Designing a nanobody against a Leptospira carrier domain-containing protein

Our target is a carrier domain-containing protein from Leptospira: MEDKVKQIMAKVFAVDISQITEAIAPGKLKAWDSIRHMKMILALEEEFGIEFEPEEIGQMLNLKLVLNILSEKV

We start from this 122-residue nanobody: QVQLVESGGGLVQAGASLRLSCAASGSISSRPILEMGWYRQAPGKQRELVAAILTRFGIANYADSVKGRFTISRDRAKNMVYLQMNSLKPEDTAVYYCNFETLSYLELYDSWGQGTQVTVSS

Predicted structure:
Amino acid sequence: MEDKVKQIMAKVFAVDISQITEAIAPGKLKAWDSIRHMKMILALEEEFGIEFEPEEIGQMLNLKLVLNILSEKV
Amino acid sequence: QVQLVESGGGLVQAGASLRLSCAASGSISSRPILEMGWYRQAPGKQRELVAAILTRFGIANYADSVKGRFTISRDRAKNMVYLQMNSLKPEDTAVYYCNFETLSYLELYDSWGQGTQVTVSS
Repeated sequence: MEDKVKQIMAKVFAVDISQITEAIAPGKLKAWDSIRHMKMILALEEEFGIEFEPEEIGQMLNLKLVLNILSEKV
Repeated sequence: QVQLVESGGGLVQAGASLRLSCAASGSISSRPILEMGWYRQAPGKQRELVAAILTRFGIANYADSVKGRFTISRDRAKNMVYLQMNSLKPEDTAVYYCNFETLSYLELYDSWGQGTQVTVSS
């Protein structure tokens, strides 16, 4: 799961996968703006065959939270 | 394979309006479309973003040069994207390309139309 999530995030943010660490967040990684955030959500939904709730989307603000929220829905 | 077909281009006077349409068919219509957009390229210039819209959420973004004049919209059921271009200026003259971004096997793929010419005379 984690490797797939990191690959998607790297593609959506257009950064090298090595930059996808536990330290990144909106406002920390420059590429992680509001538009790229929503695009990441879309890409994860399509890859894993799920839909996130608005509350979940607003909470997916670092790699750990993305993985935790995703794992509860798959 | 993937077919994007633009329509609605043409020659108009400054201040006029045009509406571009783009439809996807074939294998692209069977893949998740994440983002739809319009790009343009004038002679001797690089292709530049005009407008893009996230398919599920309907969130749009625009180049600064077209904000307030152009409106992007989409029809999710028909896999169509539109560009309403108002208050056209000679500097909007370019070939306009439709772009759909899809997801397949952890990769993002861009599909492009052949382009439609928009010419704005002064």

The site is mostly helical, with the target's hydrophobic I8, V12, M38 and L42 among its charged K11, K39, E45 and E46, and E51 on a loop. Numbering runs sequentially along each chain, without an antibody scheme. All structures here are predictions, and every ranking is computed from them rather than measured. Substitutions are always in the nanobody, and each variant is built on the current lead.

1. We change R to S at position 31 in CDR1 and L to F at position 103 in CDR3. Their original contacts are unknown, since the starting design cannot be placed reliably. The variant ranks better and becomes the current lead. F103 lies against the target's I8, A43 and E46, while S31 finds no consistent partner. The larger ring may anchor the loop, though either substitution could contribute.

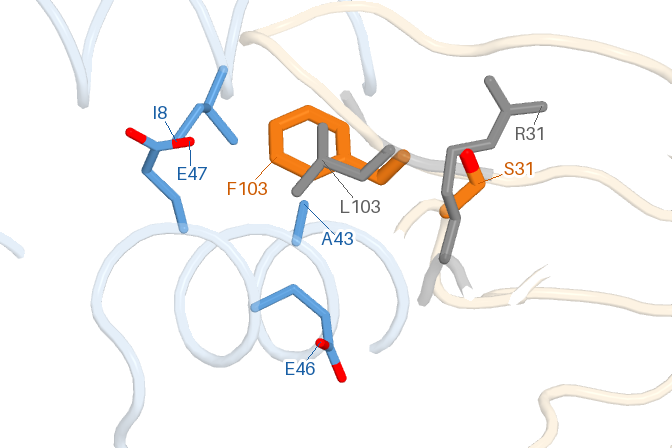
Positions 103 (L to F) and 31 (R to S) near target I8, A43, E46 and E47, with old side chains gray, new ones orange and target residues blue. Only one of the repeated predictions is pictured each time, with dashes for its possible hydrogen bonds; the text follows the consensus of the predictions, so the two can differ.

2. Next come R to N at position 56 in CDR2 and E to K at position 107 in CDR3. R56 touches the target's L42 and forms salt bridges with its E45 and E51; E107 pairs with target K11. This ranks far worse, and the predicted placement becomes unreliable. Plausibly, asparagine cannot replace the salt bridges, and the new lysine repels K11.

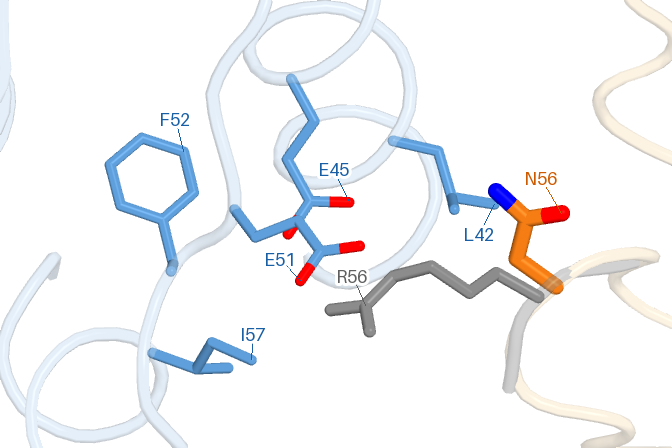
R to N at position 56, with target L42, E45 and E51.

3. In CDR2 we try F to Y at position 57 and N to F at position 61. F57 contacts the target's M38, I41, L42 and I57, while N61 grazes target I35. The ranking is about the same, so the lead stays. Tyrosine keeps those contacts and hydrogen-bonds to target E45, and F61 rests on I35. Extra contacts need not improve a design.

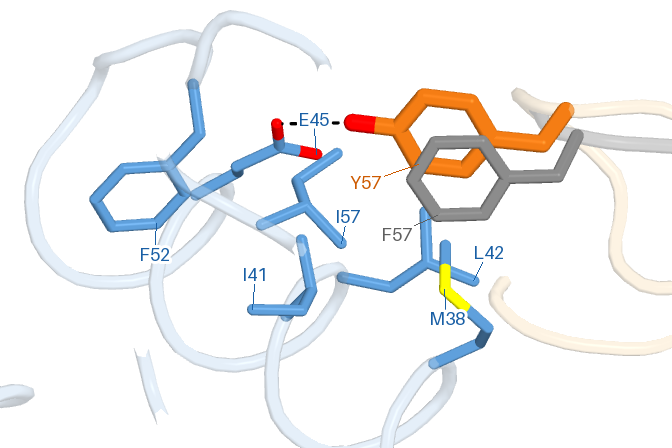
F to Y at position 57, with target M38, I41, L42, E45 and I57.

4. Now take L to I at position 106 and L to V at position 108, both in CDR3. L106 sits against the target's K4, I8 and E47, and L108 against its K11. The result is far worse, with no dependable model of the complex. Both replacements remain hydrophobic, so shape or reach may matter.

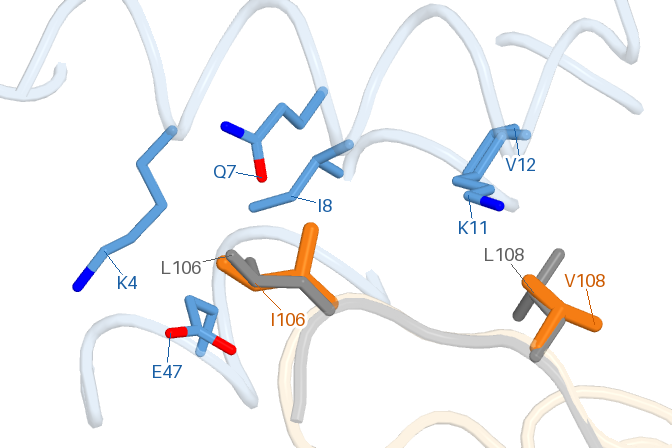
L to I at position 106 and L to V at position 108, near target K4, I8, K11 and E47.

5. We combine L to F at position 34 in CDR1, R to N at position 56 and I to R at position 59 in CDR2. L34 touches target L42 and A43, R56 bridges to target E45 and E51, and I59 meets target M38. This variant ranks far worse and cannot be positioned with confidence. Losing R56 is again a suspect, but all three substitutions alter contact residues.

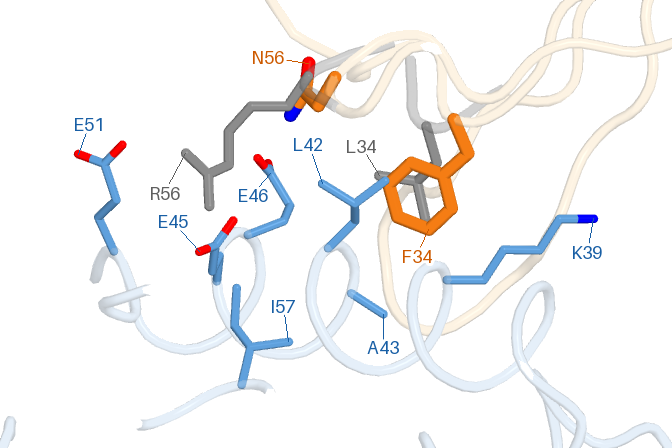
L to F at position 34 and R to N at position 56, near target L42, A43, E45 and E51.

6. Here we make P to S at position 32 in CDR1, F to L at position 57 and L to M at position 106. On the target, P32 contacts E46, F57 covers the patch around M38 and L42, and L106 meets K4, I8 and E47. The variant ranks better, and all three carry forward. S32 only brushes E46, and L57 keeps just M38 and L42. M106 adds target Q7 and a backbone hydrogen bond to K11, while nanobody L108 reaches target V12. Flexible methionine may help CDR3 settle, though its effect is not isolated.

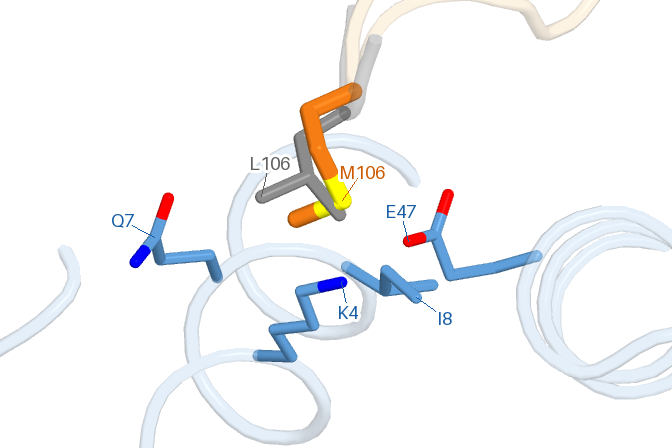
L to M at position 106, with target K4, Q7, I8 and E47.

7. Within CDR3 we change E to D at position 101, M to L at position 106 and L to E at position 108. E101 forms a salt bridge with target K39, M106 lies along the helix bearing target I8, and L108 touches target K11 and V12. The ranking is far worse, and the pose turns uncertain. Leucine at 106 served an earlier lead, so the shortened acid or the charge beside V12 seems the likelier problem.

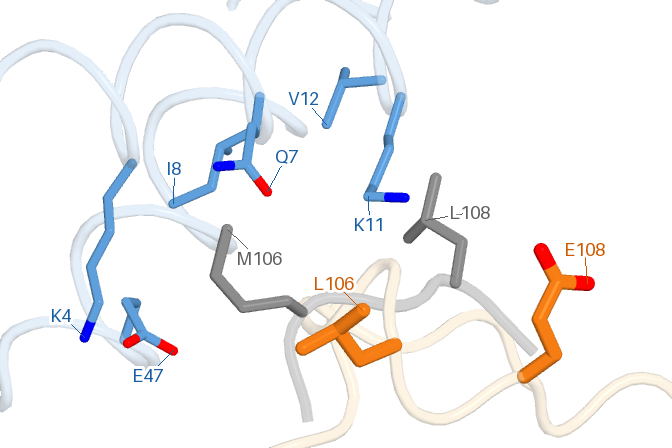
M to L at position 106 and L to E at position 108, overlaid on the lead's pose near target I8, K11 and V12.

8. Consider L to R at position 34 with R to Q at position 56. L34 rests on target L42 and A43, and R56 pairs with target E45 and E51. This pair ranks far worse, leaving no trustworthy placement. It probably puts charge on a nonpolar surface while removing charge where the target welcomes it.

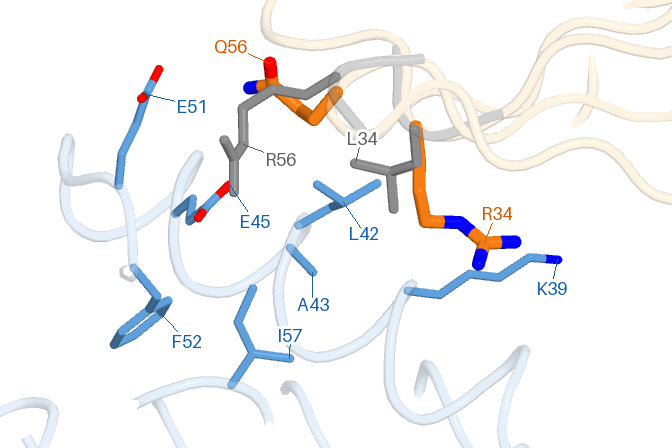
L to R at position 34 and R to Q at position 56, overlaid on the lead's pose near target L42, A43, E45 and E51.

9. We try S to H at position 32 and L to M at position 54 in CDR2. S32 lightly contacts target E46, and L54 nestles among target M38, K39 and L42. The variant comes out far worse. H32 gains a hydrogen bond to E46, while M54 trades K39 for target I35. Leucine's branched shape may fit this spot more closely.

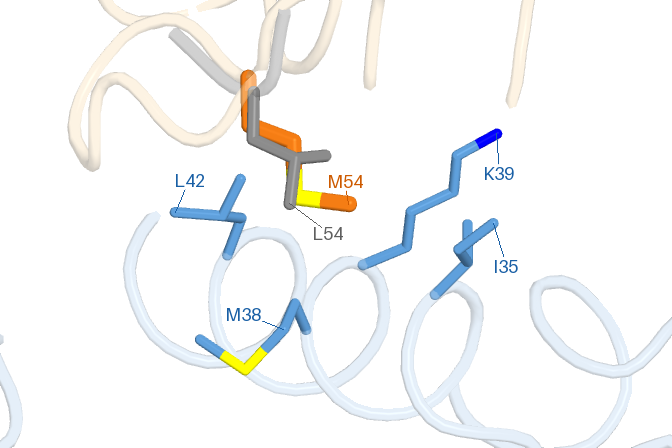
L to M at position 54, with target I35, M38, K39 and L42.

10. The next substitutions are L to F at position 34 and L to I at position 57. L34 contacts target L42 and A43, and L57 target M38 and L42. Together they rank far worse. F34 adds target K39, but nanobody residues 54 and 57 both lose L42. The bulkier ring or the altered branching may disturb packing around that helix.

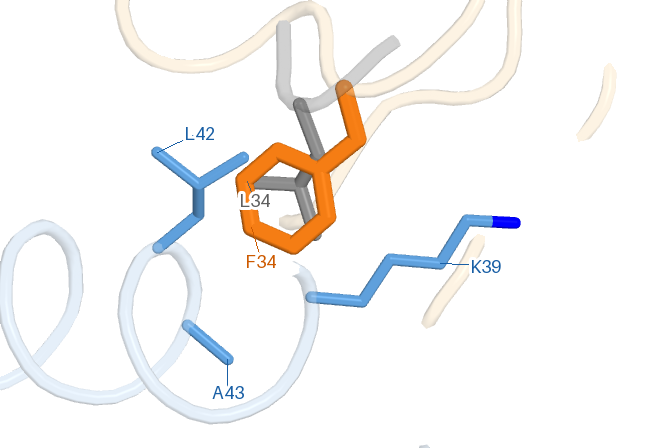
L to F at position 34, with target K39, L42 and A43.

11. Now we put back L to F at position 57 and F to L at position 103. L57 touches target M38 and L42, and F103 touches target I8, A43 and E46. Against the current lead, this ranks far worse. F57 regains its broader contacts, but L103 reaches target E47 and misses I8. Alongside the first variant, this suggests that the ring at 103 matters.

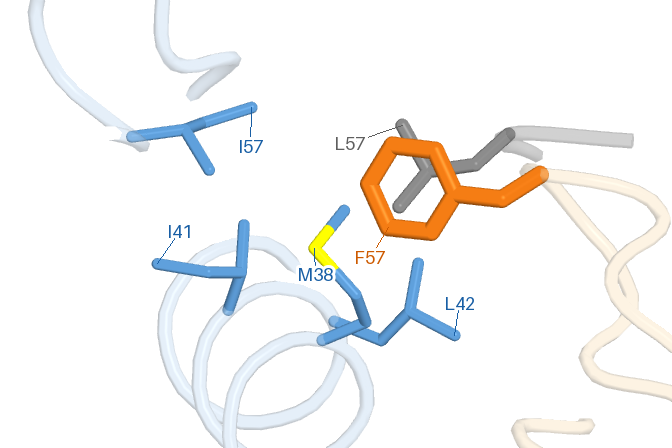
L to F at position 57, with target M38, I41, L42 and I57.

12. We change T to S at position 55 in CDR2, S to R at position 104 in CDR3 and L to I at position 108. Only L108 has consistent target contacts, with K11 and V12. The variant ranks better and takes over as lead. I108 keeps both partners, S55 skims target L42, and R104 has no regular partner. Nanobody E107 now also nestles against K11, but these small shifts do not clearly explain the gain.

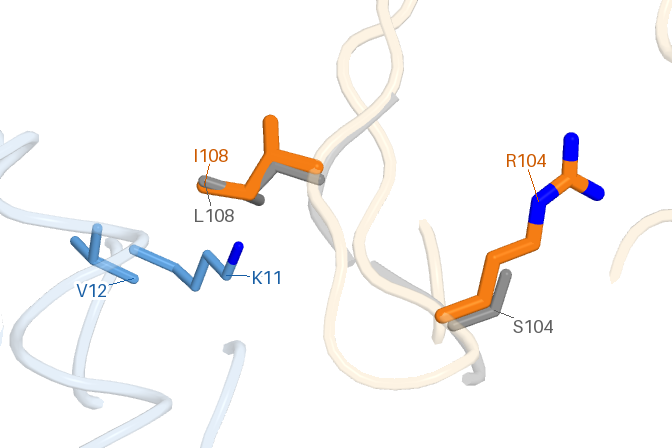
L to I at position 108 and S to R at position 104, with target K11 and V12.

13. Next are E to D at position 107 and I to F at position 108. E107 forms its salt bridge with target K11, and I108 touches target K11 and V12. Here the ranking is far worse. The bridge survives and F108 adds target A43, yet nanobody E35, L54 and E101 all lose packing against target K39. A shorter acid or a larger ring may shift the whole interface.

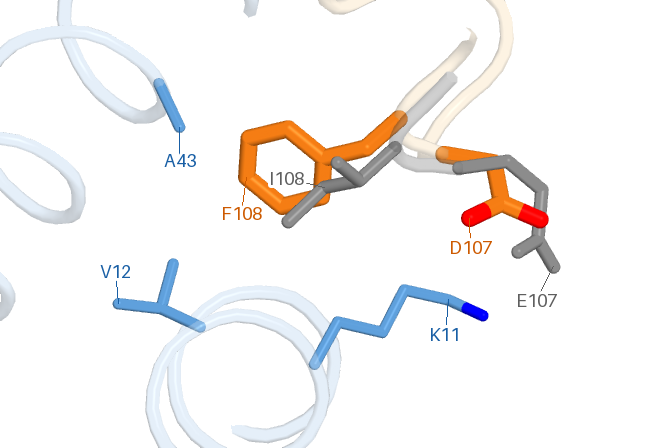
I to F at position 108 and E to D at position 107, with target K11, V12 and A43.

14. We pair L to M at position 54 with E to D at position 107. L54 contacts target M38, K39 and L42, and E107 pairs with target K11. This also ranks far worse. D107 retains the bridge, but M54 keeps only M38, and nanobody residues 34, 57 and 108 each lose a contact. Both substitutions have now fared poorly twice, suggesting a tight fit, though neither is tested alone.

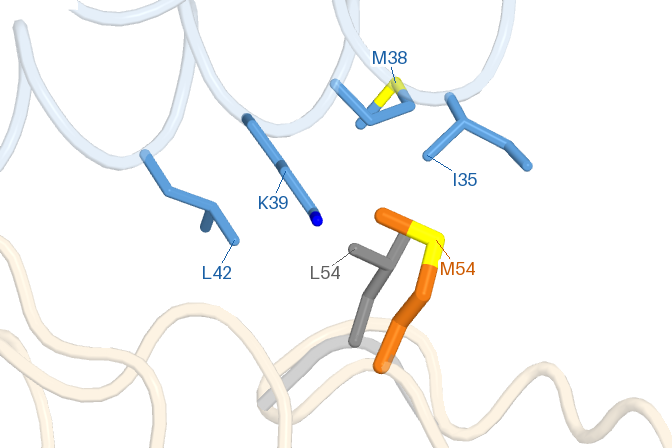
L to M at position 54, with target I35, M38, K39 and L42.

15. At the end of CDR3 we make Y to T at position 109 and D to N at position 110. Neither original residue contacts the target consistently. The variant ranks better, and we keep both. The new residues also stay clear, but nanobody R104 gains a salt bridge with target E46, and M106 shows its backbone hydrogen bond to target K11 again. The effect is probably indirect, through loop shape or the removed negative charge.

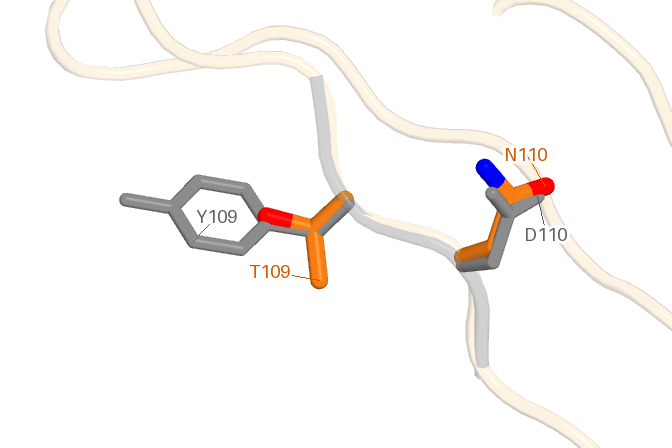
Y to T at position 109 and D to N at position 110, with no target residue close enough to draw.

16. We try S to K at position 31, L to F at position 57 and I to M at position 59. S31 now hydrogen-bonds to target E46, L57 touches target M38 and L42, and I59 grazes M38. The variant ranks worse, so the lead stands. K31 only glances off E46, F57 adds target I57, and M59 makes faint contacts. The lost hydrogen bond may contribute, as may nanobody L54 slipping off L42.

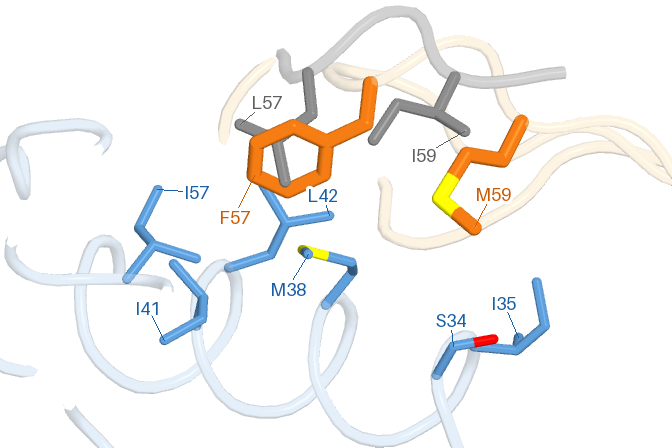
L to F at position 57 and I to M at position 59, near target I35, M38, L42 and I57.

The best design is variant 15, which accumulates the substitutions of variants 1, 6, 12 and 15. It ranks far better than the start and has a confidently predicted interface: QVQLVESGGGLVQAGASLRLSCAASGSISSSSILEMGWYRQAPGKQRELVAAILSRLGIANYADSVKGRFTISRDRAKNMVYLQMNSLKPEDTAVYYCNFETFRYMEITNSWGQGTQVTVSS

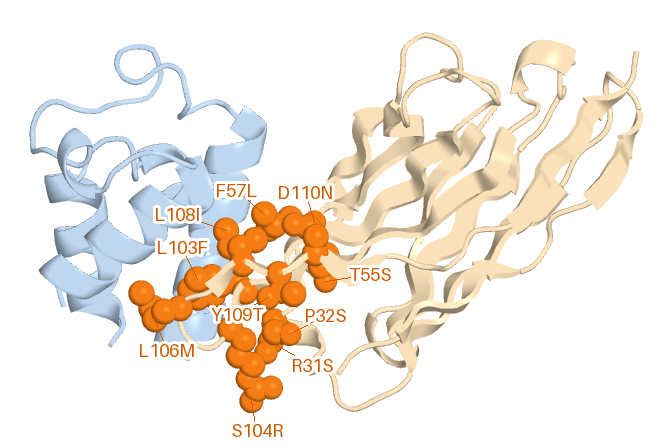
The final complex, with the target pale blue, the nanobody pale orange and side chains that differ from the start as orange spheres.

What does this target want? The predictions favor hydrophobic side chains fitted to its helices. Leucines at nanobody positions 34, 54 and 57 gather around target L42. In CDR3, an aromatic ring at 103 spans target I8 and A43, methionine at 106 lies along K4, Q7 and I8, and isoleucine or leucine at 108 meets K11 and V12.

Around this core, the predictions favor long, complementary charges: nanobody R56 for target E45 and E51, R104 for E46, E35 and E101 for K39, and E107 for K11. Small serines at nanobody positions 31 and 32 suit the surface beside target E46.

They argue against neutralizing position 56, shortening the acids at 101 or 107, reversing the charge at 107, placing methionine at 54, and adding bulk or charge at 34 or 108. Because the substitutions come in groups, these preferences remain inferences, and real binding is untested.